The site on pea chloroplast TIC22 poses a problem of mixed chemistry. Nonpolar side chains from helices, strands and loops lie among arginines, lysines, carboxylates and exposed backbone, so a binder must cover greasy surface while satisfying the polar groups beside it.

Target sequence: ATLTPNHVAKSLAGTSVYTVSNSDNEFVLMSDAEGAKSIGLLCFRQEDAEAFLAQVRSRKKEFRGGAKVVPITLDQVYMLKVEGIAFRFLPDPVQIKNALELRAANRGSFDGVPVFQSDLLVVKKKNKRYCPVYFSKEDLEYELSKVSRSSKGVGVSQHIMVGSFEDVLKKMELSEKSSGWEDLVFIPPGKKHSQHMQEVIA

Starting antibody Fv: VH: EVQLVQSGAEVKKPGESLKISCKGSGYSFTGYWLGWVRQMPGKGLDWIGIIYPGDSDTRYSPSFQGQVTMSVDKSITTAYLQWNSLKASDTAMYYCARLSEYDFYGMDVWGQGTLVTVSS VL: DIQMTQSPSSLSASVGDRVTITCRASQDIGSWLAWYQQKPEKAPKSLIYKASSLQSGVPSRFSGSGSGTDFTLTISSLQPEDFATYYCQQYNSYPYTFGQGTKLEIK

Predicted complex (target, then binder):
Amino acid sequence: ATLTPNHVAKSLAGTSVYTVSNSDNEFVLMSDAEGAKSIGLLCFRQEDAEAFLAQVRSRKKEFRGGAKVVPITLDQVYMLKVEGIAFRFLPDPVQIKNALELRAANRGSFDGVPVFQSDLLVVKKKNKRYCPVYFSKEDLEYELSKVSRSSKGVGVSQHIMVGSFEDVLKKMELSEKSSGWEDLVFIPPGKKHSQHMQEVIA
Amino acid sequence: EVQLVQSGAEVKKPGESLKISCKGSGYSFTGYWLGWVRQMPGKGLDWIGIIYPGDSDTRYSPSFQGQVTMSVDKSITTAYLQWNSLKASDTAMYYCARLSEYDFYGMDVWGQGTLVTVSS
Amino acid sequence: DIQMTQSPSSLSASVGDRVTITCRASQDIGSWLAWYQQKPEKAPKSLIYKASSLQSGVPSRFSGSGSGTDFTLTISSLQPEDFATYYCQQYNSYPYTFGQGTKLEIK
Repeated sequence: ATLTPNHVAKSLAGTSVYTVSNSDNEFVLMSDAEGAKSIGLLCFRQEDAEAFLAQVRSRKKEFRGGAKVVPITLDQVYMLKVEGIAFRFLPDPVQIKNALELRAANRGSFDGVPVFQSDLLVVKKKNKRYCPVYFSKEDLEYELSKVSRSSKGVGVSQHIMVGSFEDVLKKMELSEKSSGWEDLVFIPPGKKHSQHMQEVIA
Repeated sequence: EVQLVQSGAEVKKPGESLKISCKGSGYSFTGYWLGWVRQMPGKGLDWIGIIYPGDSDTRYSPSFQGQVTMSVDKSITTAYLQWNSLKASDTAMYYCARLSEYDFYGMDVWGQGTLVTVSS
Repeated sequence: DIQMTQSPSSLSASVGDRVTITCRASQDIGSWLAWYQQKPEKAPKSLIYKASSLQSGVPSRFSGSGSGTDFTLTISSLQPEDFATYYCQQYNSYPYTFGQGTKLEIK
């Protein structure tokens, strides 16, 4: 059996993104690039959502009095996606730069929302293993420095793998139990993984 | 398919008037800002301005304010760029381009361009 | 008006090279930056929007990064069809100004 939507959503708990709502608390939607469907914008940085709000207000008078930036968690976003709502992420530019730097060593490129992982960071609790996946390379580096004093600074990036959040989600949705993909837990920016694991594993 | 089809090349003399066109199809013409861009021979891109066909709101670059007029006829989904009195320095390629909703994707669809040549 | 300065104005490169073009804004534009490719006698083609997001149908070898005032366009492995002029454009504030262009030439 493949992983359930509730399992995938639970792995995303605690990470906030930001969108723009109208005065009726409905998401402000825009056409995709092809004009074929309406999508909601989700920003990893609040200031990017505020910048988009300013643009929305400048374009349409009906939004000037009531439109606002609202937070929404990725587990809530995932359940809305399962219900058929289309979203597009605007990633943190710092993390895009981090992803490109990691890919530059192999003459690669990057597209999507960066996520970072290390096979040196596996958490075992209650006779289960959890593999943390970070939205912040810096948070991952901090945790790596705690498991290897001699690799601080120089060897740390050798243990960091980068991927796209979108691809990781797709693989989780298609994966069978015992494939290892059920072990992933996404770590919000700015949280220590032990604190987050305590909050979501309980 | 979203398309912008521009009128054909023009050869004019200084002092003549000109109105070139850009016809939009495959999308809600009145719901998107439409921009005009000039490219002088061998030079880069100059932003002329944008017009909102829904209400004809216009925003011109300061260097083009008063030099050209943008307008629309929304009944035939067509935008226009117009000169009252052409100068030799108006010789350029002129593009129309659509801005996506809330400008989010930038200028996502471009017309093929209209070459305007002004010479004695 | 926000001035957009591209660097370099031209460069020569070989197929397979990694190429980086930079664009600097005279004031903070957040992530409201687009990149366009233009081949001779053709209309510009949209490549990147919001500084780092790939336009539909654009090959994954193109990438963009930056926010604030400093931005880059990277082609990870140059292909023959990539020889063109590249323009950045800020679309944070009217007028939506372009950089002066970067001509990418073979060899």

All structures and binding outcomes here are computational estimates, and none has been measured. Numbering runs sequentially along each chain, and each step mutates the parent, the best design so far.

## Step 1: Heavy 105, light 49 and 55

Mutating heavy tyrosine 105 to asparagine, light tyrosine 49 to aspartate and light glutamine 55 to glutamate is expected to hurt greatly. In the parent, both tyrosines hydrogen-bond to target Arg88, and heavy Tyr105 also rests against target Asp32 and Ala33. Light Gln55 only grazes the target. The mutant cannot be placed reliably, so lost aromatic coverage is only a plausible cause.

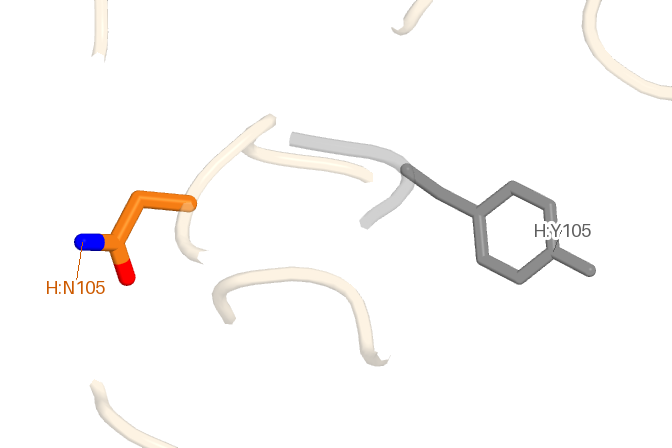
Heavy tyrosine 105 to asparagine in overlaid poses, with the old side chain gray, the new one orange and no target residue (otherwise blue) near enough to draw. Dashes in these pictures mark polar contacts in a single prediction; some don't hold up in repeat predictions, and the text doesn't count them.

## Step 2: Heavy 102, light 56 and 94

Heavy tyrosine 102 to leucine, light serine 56 to asparagine and light tyrosine 94 to tryptophan are together expected to hurt badly. The parent's heavy Tyr102 sits among target Val28, Met30, Phe52 and Val56, while light Ser56 and Tyr94 hydrogen-bond to target Glu34 and Arg59, respectively. Leucine may fill that nonpolar patch poorly, but the new pose is uncertain and no mutation is isolated.

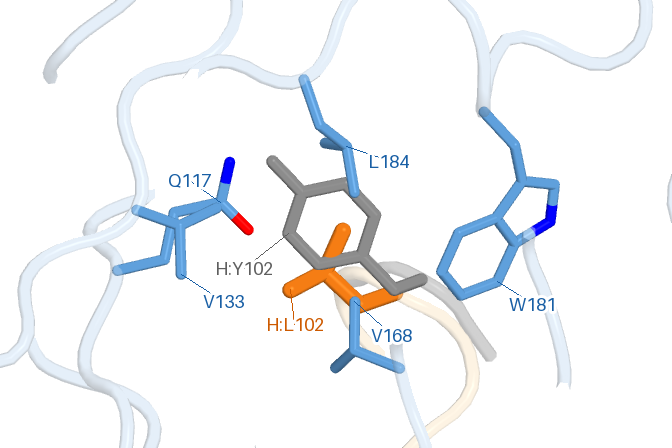
Heavy tyrosine 102 to leucine in overlaid poses, with target Gln117, Val133, Val168, Trp181 and Leu184.

## Step 3: Light 28, 50 and 52

The light chain takes aspartate 28 to glycine, lysine 50 to tyrosine and serine 52 to tyrosine, a set expected to help greatly. In CDR-L2, Tyr50 keeps the lysine's contact with target Leu90 and adds packing and a hydrogen bond to target Asp48. Light Ser52 meets only target Ile96, whereas Tyr52 also covers target Pro91 and Pro93 and hydrogen-bonds to the Pro91 backbone.

Tyrosine probably suits this patch by pairing a broad ring with a polar tip, though credit belongs to the set, including light Gly28, which makes no steady contact. Elsewhere, heavy Tyr105 trades target Arg88 for the backbone of target Ser31 and Ala33, and light Ser53 bonds to that arginine. This design becomes the parent.

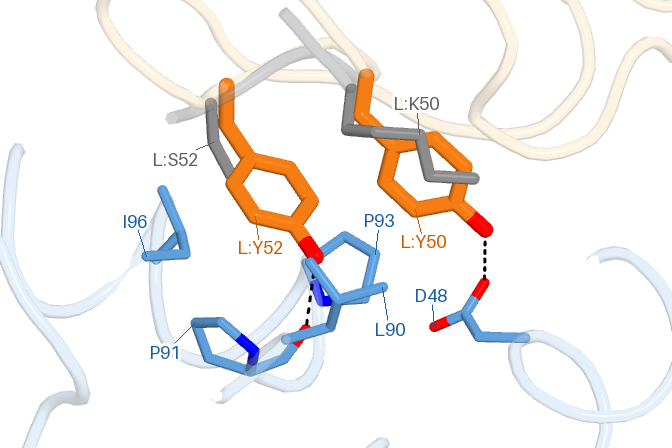
Light serine 52 to tyrosine and lysine 50 to tyrosine, with target Asp48, Leu90, Pro91, Pro93 and Ile96.

## Step 4: Heavy 28, 31 and 59

With heavy serine 28 to arginine, glycine 31 to lysine and arginine 59 to threonine, little change is expected. None of these CDR-H1 and CDR-H2 positions steadily touches the target before or after. A salt bridge appears between heavy Asp55 and target Lys61 without evident net benefit, and the parent stays.

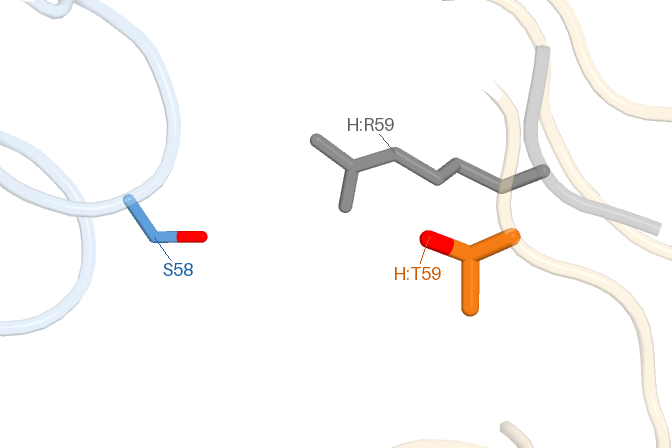
Heavy arginine 59 to threonine, with target Ser58.

## Step 5: Heavy 31 and 59, light 53

Combining heavy glycine 31 to lysine and arginine 59 to threonine with light serine 53 to glutamate is expected to hurt slightly. The heavy positions remain out of contact, while light Glu53 turns the hydrogen bond to target Arg88 into a salt bridge. Stripping water from a carboxylate may cost more than the pairing returns. None is kept.

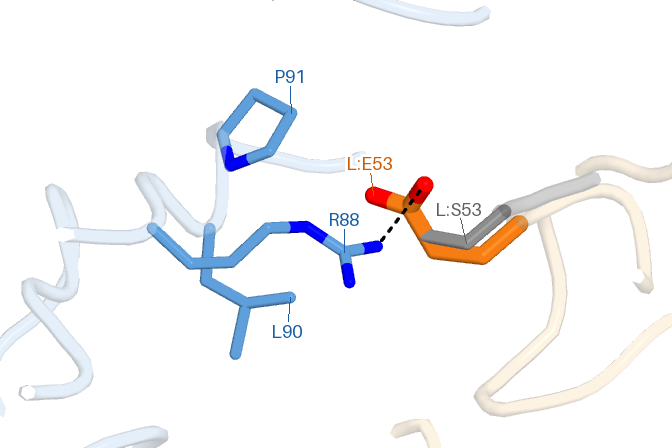
Light serine 53 to glutamate, with target Arg88, Leu90 and Pro91.

## Step 6: Heavy 31, 59 and 99

Heavy glycine 31 to lysine, arginine 59 to threonine and leucine 99 to methionine are expected to be about neutral. Leu99 in CDR-H3 only brushes target Arg59, and none of the new side chains makes steady contact. The parent stands.

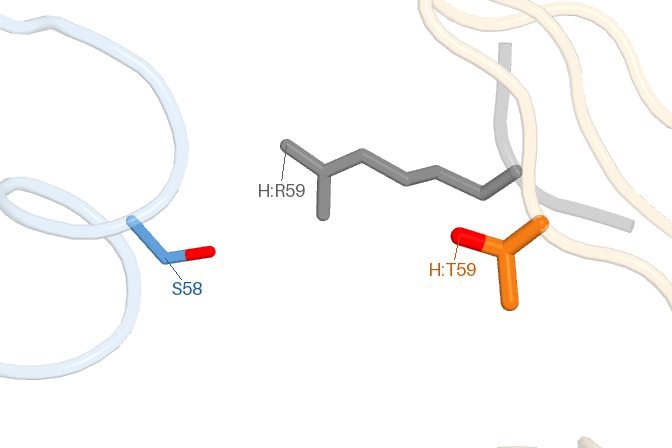
Heavy arginine 59 to threonine, shown near target Ser58.

## Step 7: Heavy 59

On its own, heavy arginine 59 to threonine is expected to help slightly. Neither side chain holds on to the target. Light Leu54 and Ser60 gain contacts with target Ser109, but these do not explain how the mutation acts. Heavy Thr59 carries forward.

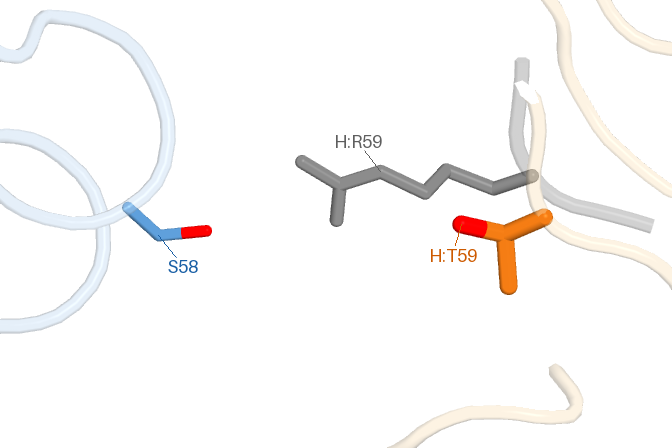
Target Ser58 and the mutation of heavy arginine 59 to threonine.

## Step 8: Heavy 31 and 100, light 31

Changing heavy glycine 31 to lysine, heavy serine 100 to glycine and light serine 31 to threonine is expected to make little difference. Neither heavy position engages the target. Light Thr31 in CDR-L1 settles against target Pro93, which serine only skims, while light Tyr50 loses target Asp48. Gain and loss may cancel, and the parent is retained.

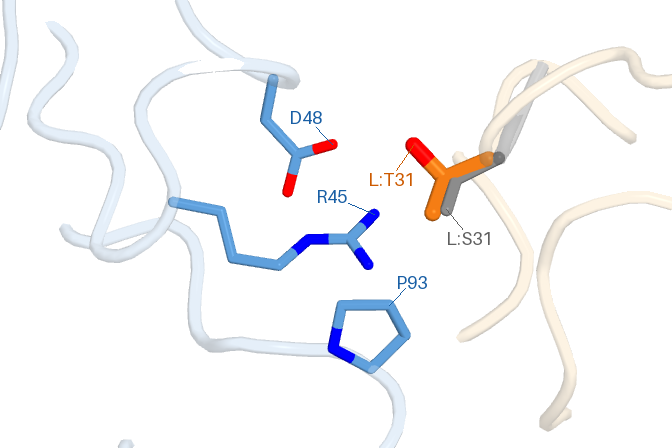
Light serine 31 to threonine, with target Arg45, Asp48 and Pro93.

## Step 9: Heavy 102

Heavy tyrosine 102 to phenylalanine is expected neither to help nor to hurt. The CDR-H3 ring still lies against target Met30, Phe52, Val56, Arg59 and Lys60, and the residue exchanges contact with target Gln55 for Val28. The hydroxyl therefore seems dispensable. The parent keeps its tyrosine.

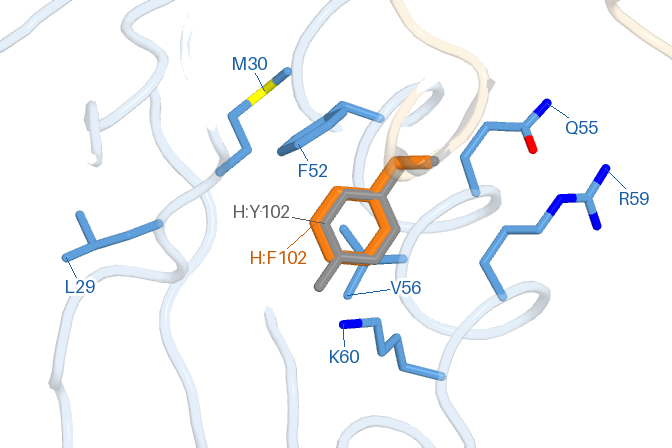
Heavy tyrosine 102 to phenylalanine, with target Met30, Phe52, Gln55, Val56, Arg59 and Lys60.

## Step 10: Heavy 31 and 100

From heavy glycine 31 to lysine with serine 100 to histidine, no real change is expected. Unlike serine, heavy His100 reaches the target, touching its Ser31 and Ala33 and hydrogen-bonding to its Asp32 and Ala33 backbone. Heavy Lys31 remains free. However, heavy Tyr105 and light Ser56 lose hydrogen bonds to the same loop, suggesting that contacts are merely redistributed. Neither mutation is kept.

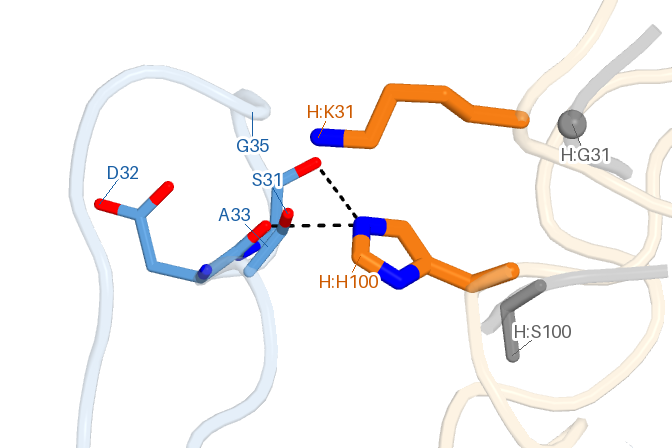
Heavy serine 100 to histidine and glycine 31 to lysine, with target Ser31, Asp32, Ala33 and Gly35.

## Step 11: Heavy 31, light 30

Pairing heavy glycine 31 to lysine with light glycine 30 to arginine is expected to hurt severely. Neither glycine makes steady contact, whereas heavy Lys31 hydrogen-bonds to target Ser31 and light Arg30 leans on target Ala51. Hydrogen bonds from heavy Tyr105 to target Ser31 and from light Ser53 to target Arg88 disappear. Since the lysine is tolerated in other combinations, the arginine is the likelier cause, perhaps because its bulk shifts the fit. Both are dropped.

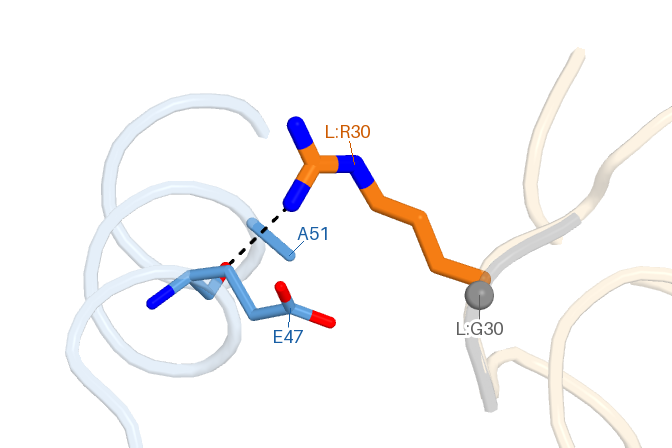
Light glycine 30 to arginine, with target Glu47 and Ala51.

## Step 12: Heavy 102, light 31 and 94

Together, heavy tyrosine 102 to phenylalanine, light serine 31 to threonine and light tyrosine 94 to tryptophan are expected to help a little. Heavy Phe102 now reaches target Val28 and Phe63, and light Thr31 rests on target Pro93. Trp94 in CDR-L3 gives up the hydrogen bond to target Arg59 and has no steady contact, while light Tyr50 releases target Asp48. Better nonpolar packing may outweigh these losses, but no single mutation earns the credit. All three enter the parent.

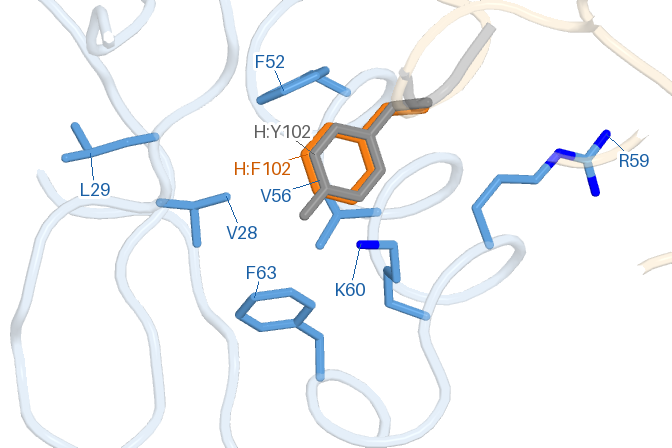
Heavy tyrosine 102 to phenylalanine, with target Val28, Phe52, Val56, Lys60 and Phe63.

## Step 13: Heavy 31 and 57, light 56

Heavy glycine 31 to lysine, heavy aspartate 57 to glutamate and light serine 56 to arginine leave expected binding about level. Glancing contacts give way to salt bridges, heavy Glu57 with target Arg64 and light Arg56 with target Glu34, while heavy Lys31 finds no partner. Water may compete too well for such pairs to add much. The parent is unchanged.

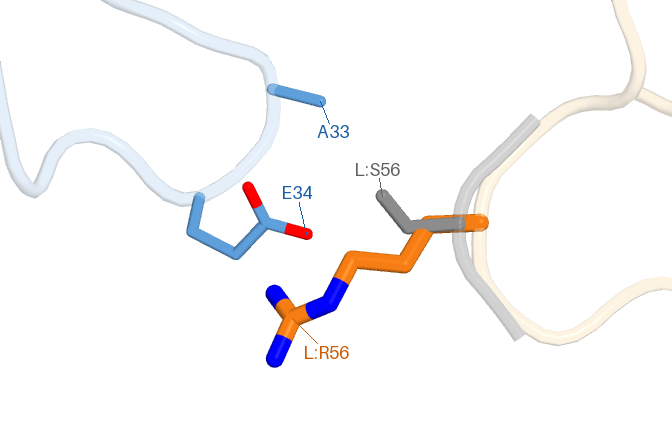
Light serine 56 to arginine, with target Ala33 and Glu34.

## Step 14: Heavy 31, light 31 and 94

Heavy glycine 31 to lysine joins two reversions, light threonine 31 to serine and tryptophan 94 to tyrosine, in a set expected to hurt slightly. Light Tyr94 and Tyr50 regain hydrogen bonds to target Arg59 and Asp48, respectively, but light Ser31 hardly reaches target Pro93. Heavy Lys31 is again unengaged. This fits a modest preference for packing over those bonds, without isolating it. The set is discarded.

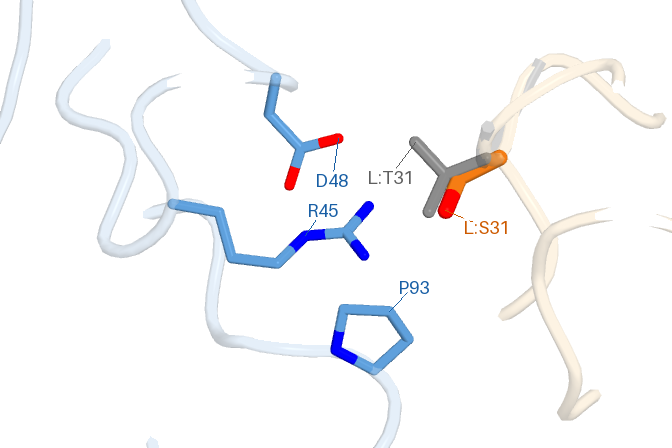
Light threonine 31 to serine, with target Arg45, Asp48 and Pro93.

## The resulting design

The best design comes from step 12 and is predicted to bind far better than the start, with a confidently modelled interface. It carries heavy Thr59 and Phe102 and light Gly28, Thr31, Tyr50, Tyr52 and Trp94.

Final sequence: VH: EVQLVQSGAEVKKPGESLKISCKGSGYSFTGYWLGWVRQMPGKGLDWIGIIYPGDSDTTYSPSFQGQVTMSVDKSITTAYLQWNSLKASDTAMYYCARLSEFDFYGMDVWGQGTLVTVSS VL: DIQMTQSPSSLSASVGDRVTITCRASQGIGTWLAWYQQKPEKAPKSLIYYAYSLQSGVPSRFSGSGSGTDFTLTISSLQPEDFATYYCQQYNSWPYTFGQGTKLEIK

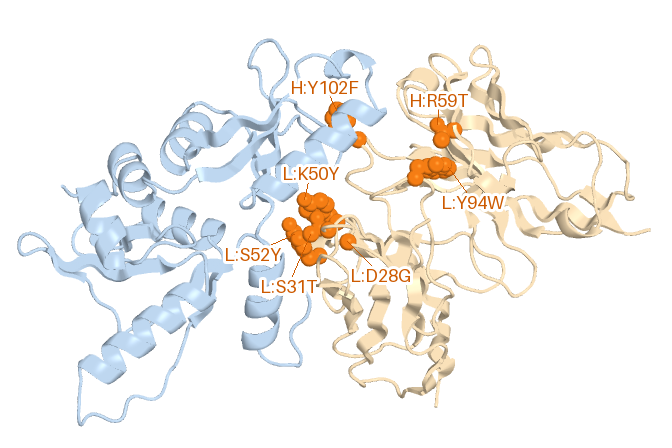
The final complex, with the target pale blue, the binder pale orange and side chains that differ from the start as orange spheres.

## What the target wants

The predictions favor an aromatic CDR-H3: phenylalanine or tyrosine at heavy 102 against target Met30, Phe52 and Val56, heavy Phe104 over target Leu41 and Leu90, and heavy Tyr105 along the target's Ser31 to Ala33 loop. In the light chain, they favor tyrosines at 50 and 52, part of the largest gain, across target Leu90, Pro91, Pro93 and Ile96, possibly aided by threonine at light 31.

Around these, the best model keeps light Trp32 against target Phe52 and supplies partners for the target's arginines: heavy Asp103 and light Tyr96 for Arg59, and light Tyr49 and Ser53 for Arg88.

The predictions disfavor the sets that replace interface tyrosines with smaller, nonaromatic residues or put arginine at light 30. Added salt bridges bring no clear benefit, so the expected advantage lies mainly with rings that cover nonpolar surface, bearing hydroxyls where backbone is within reach.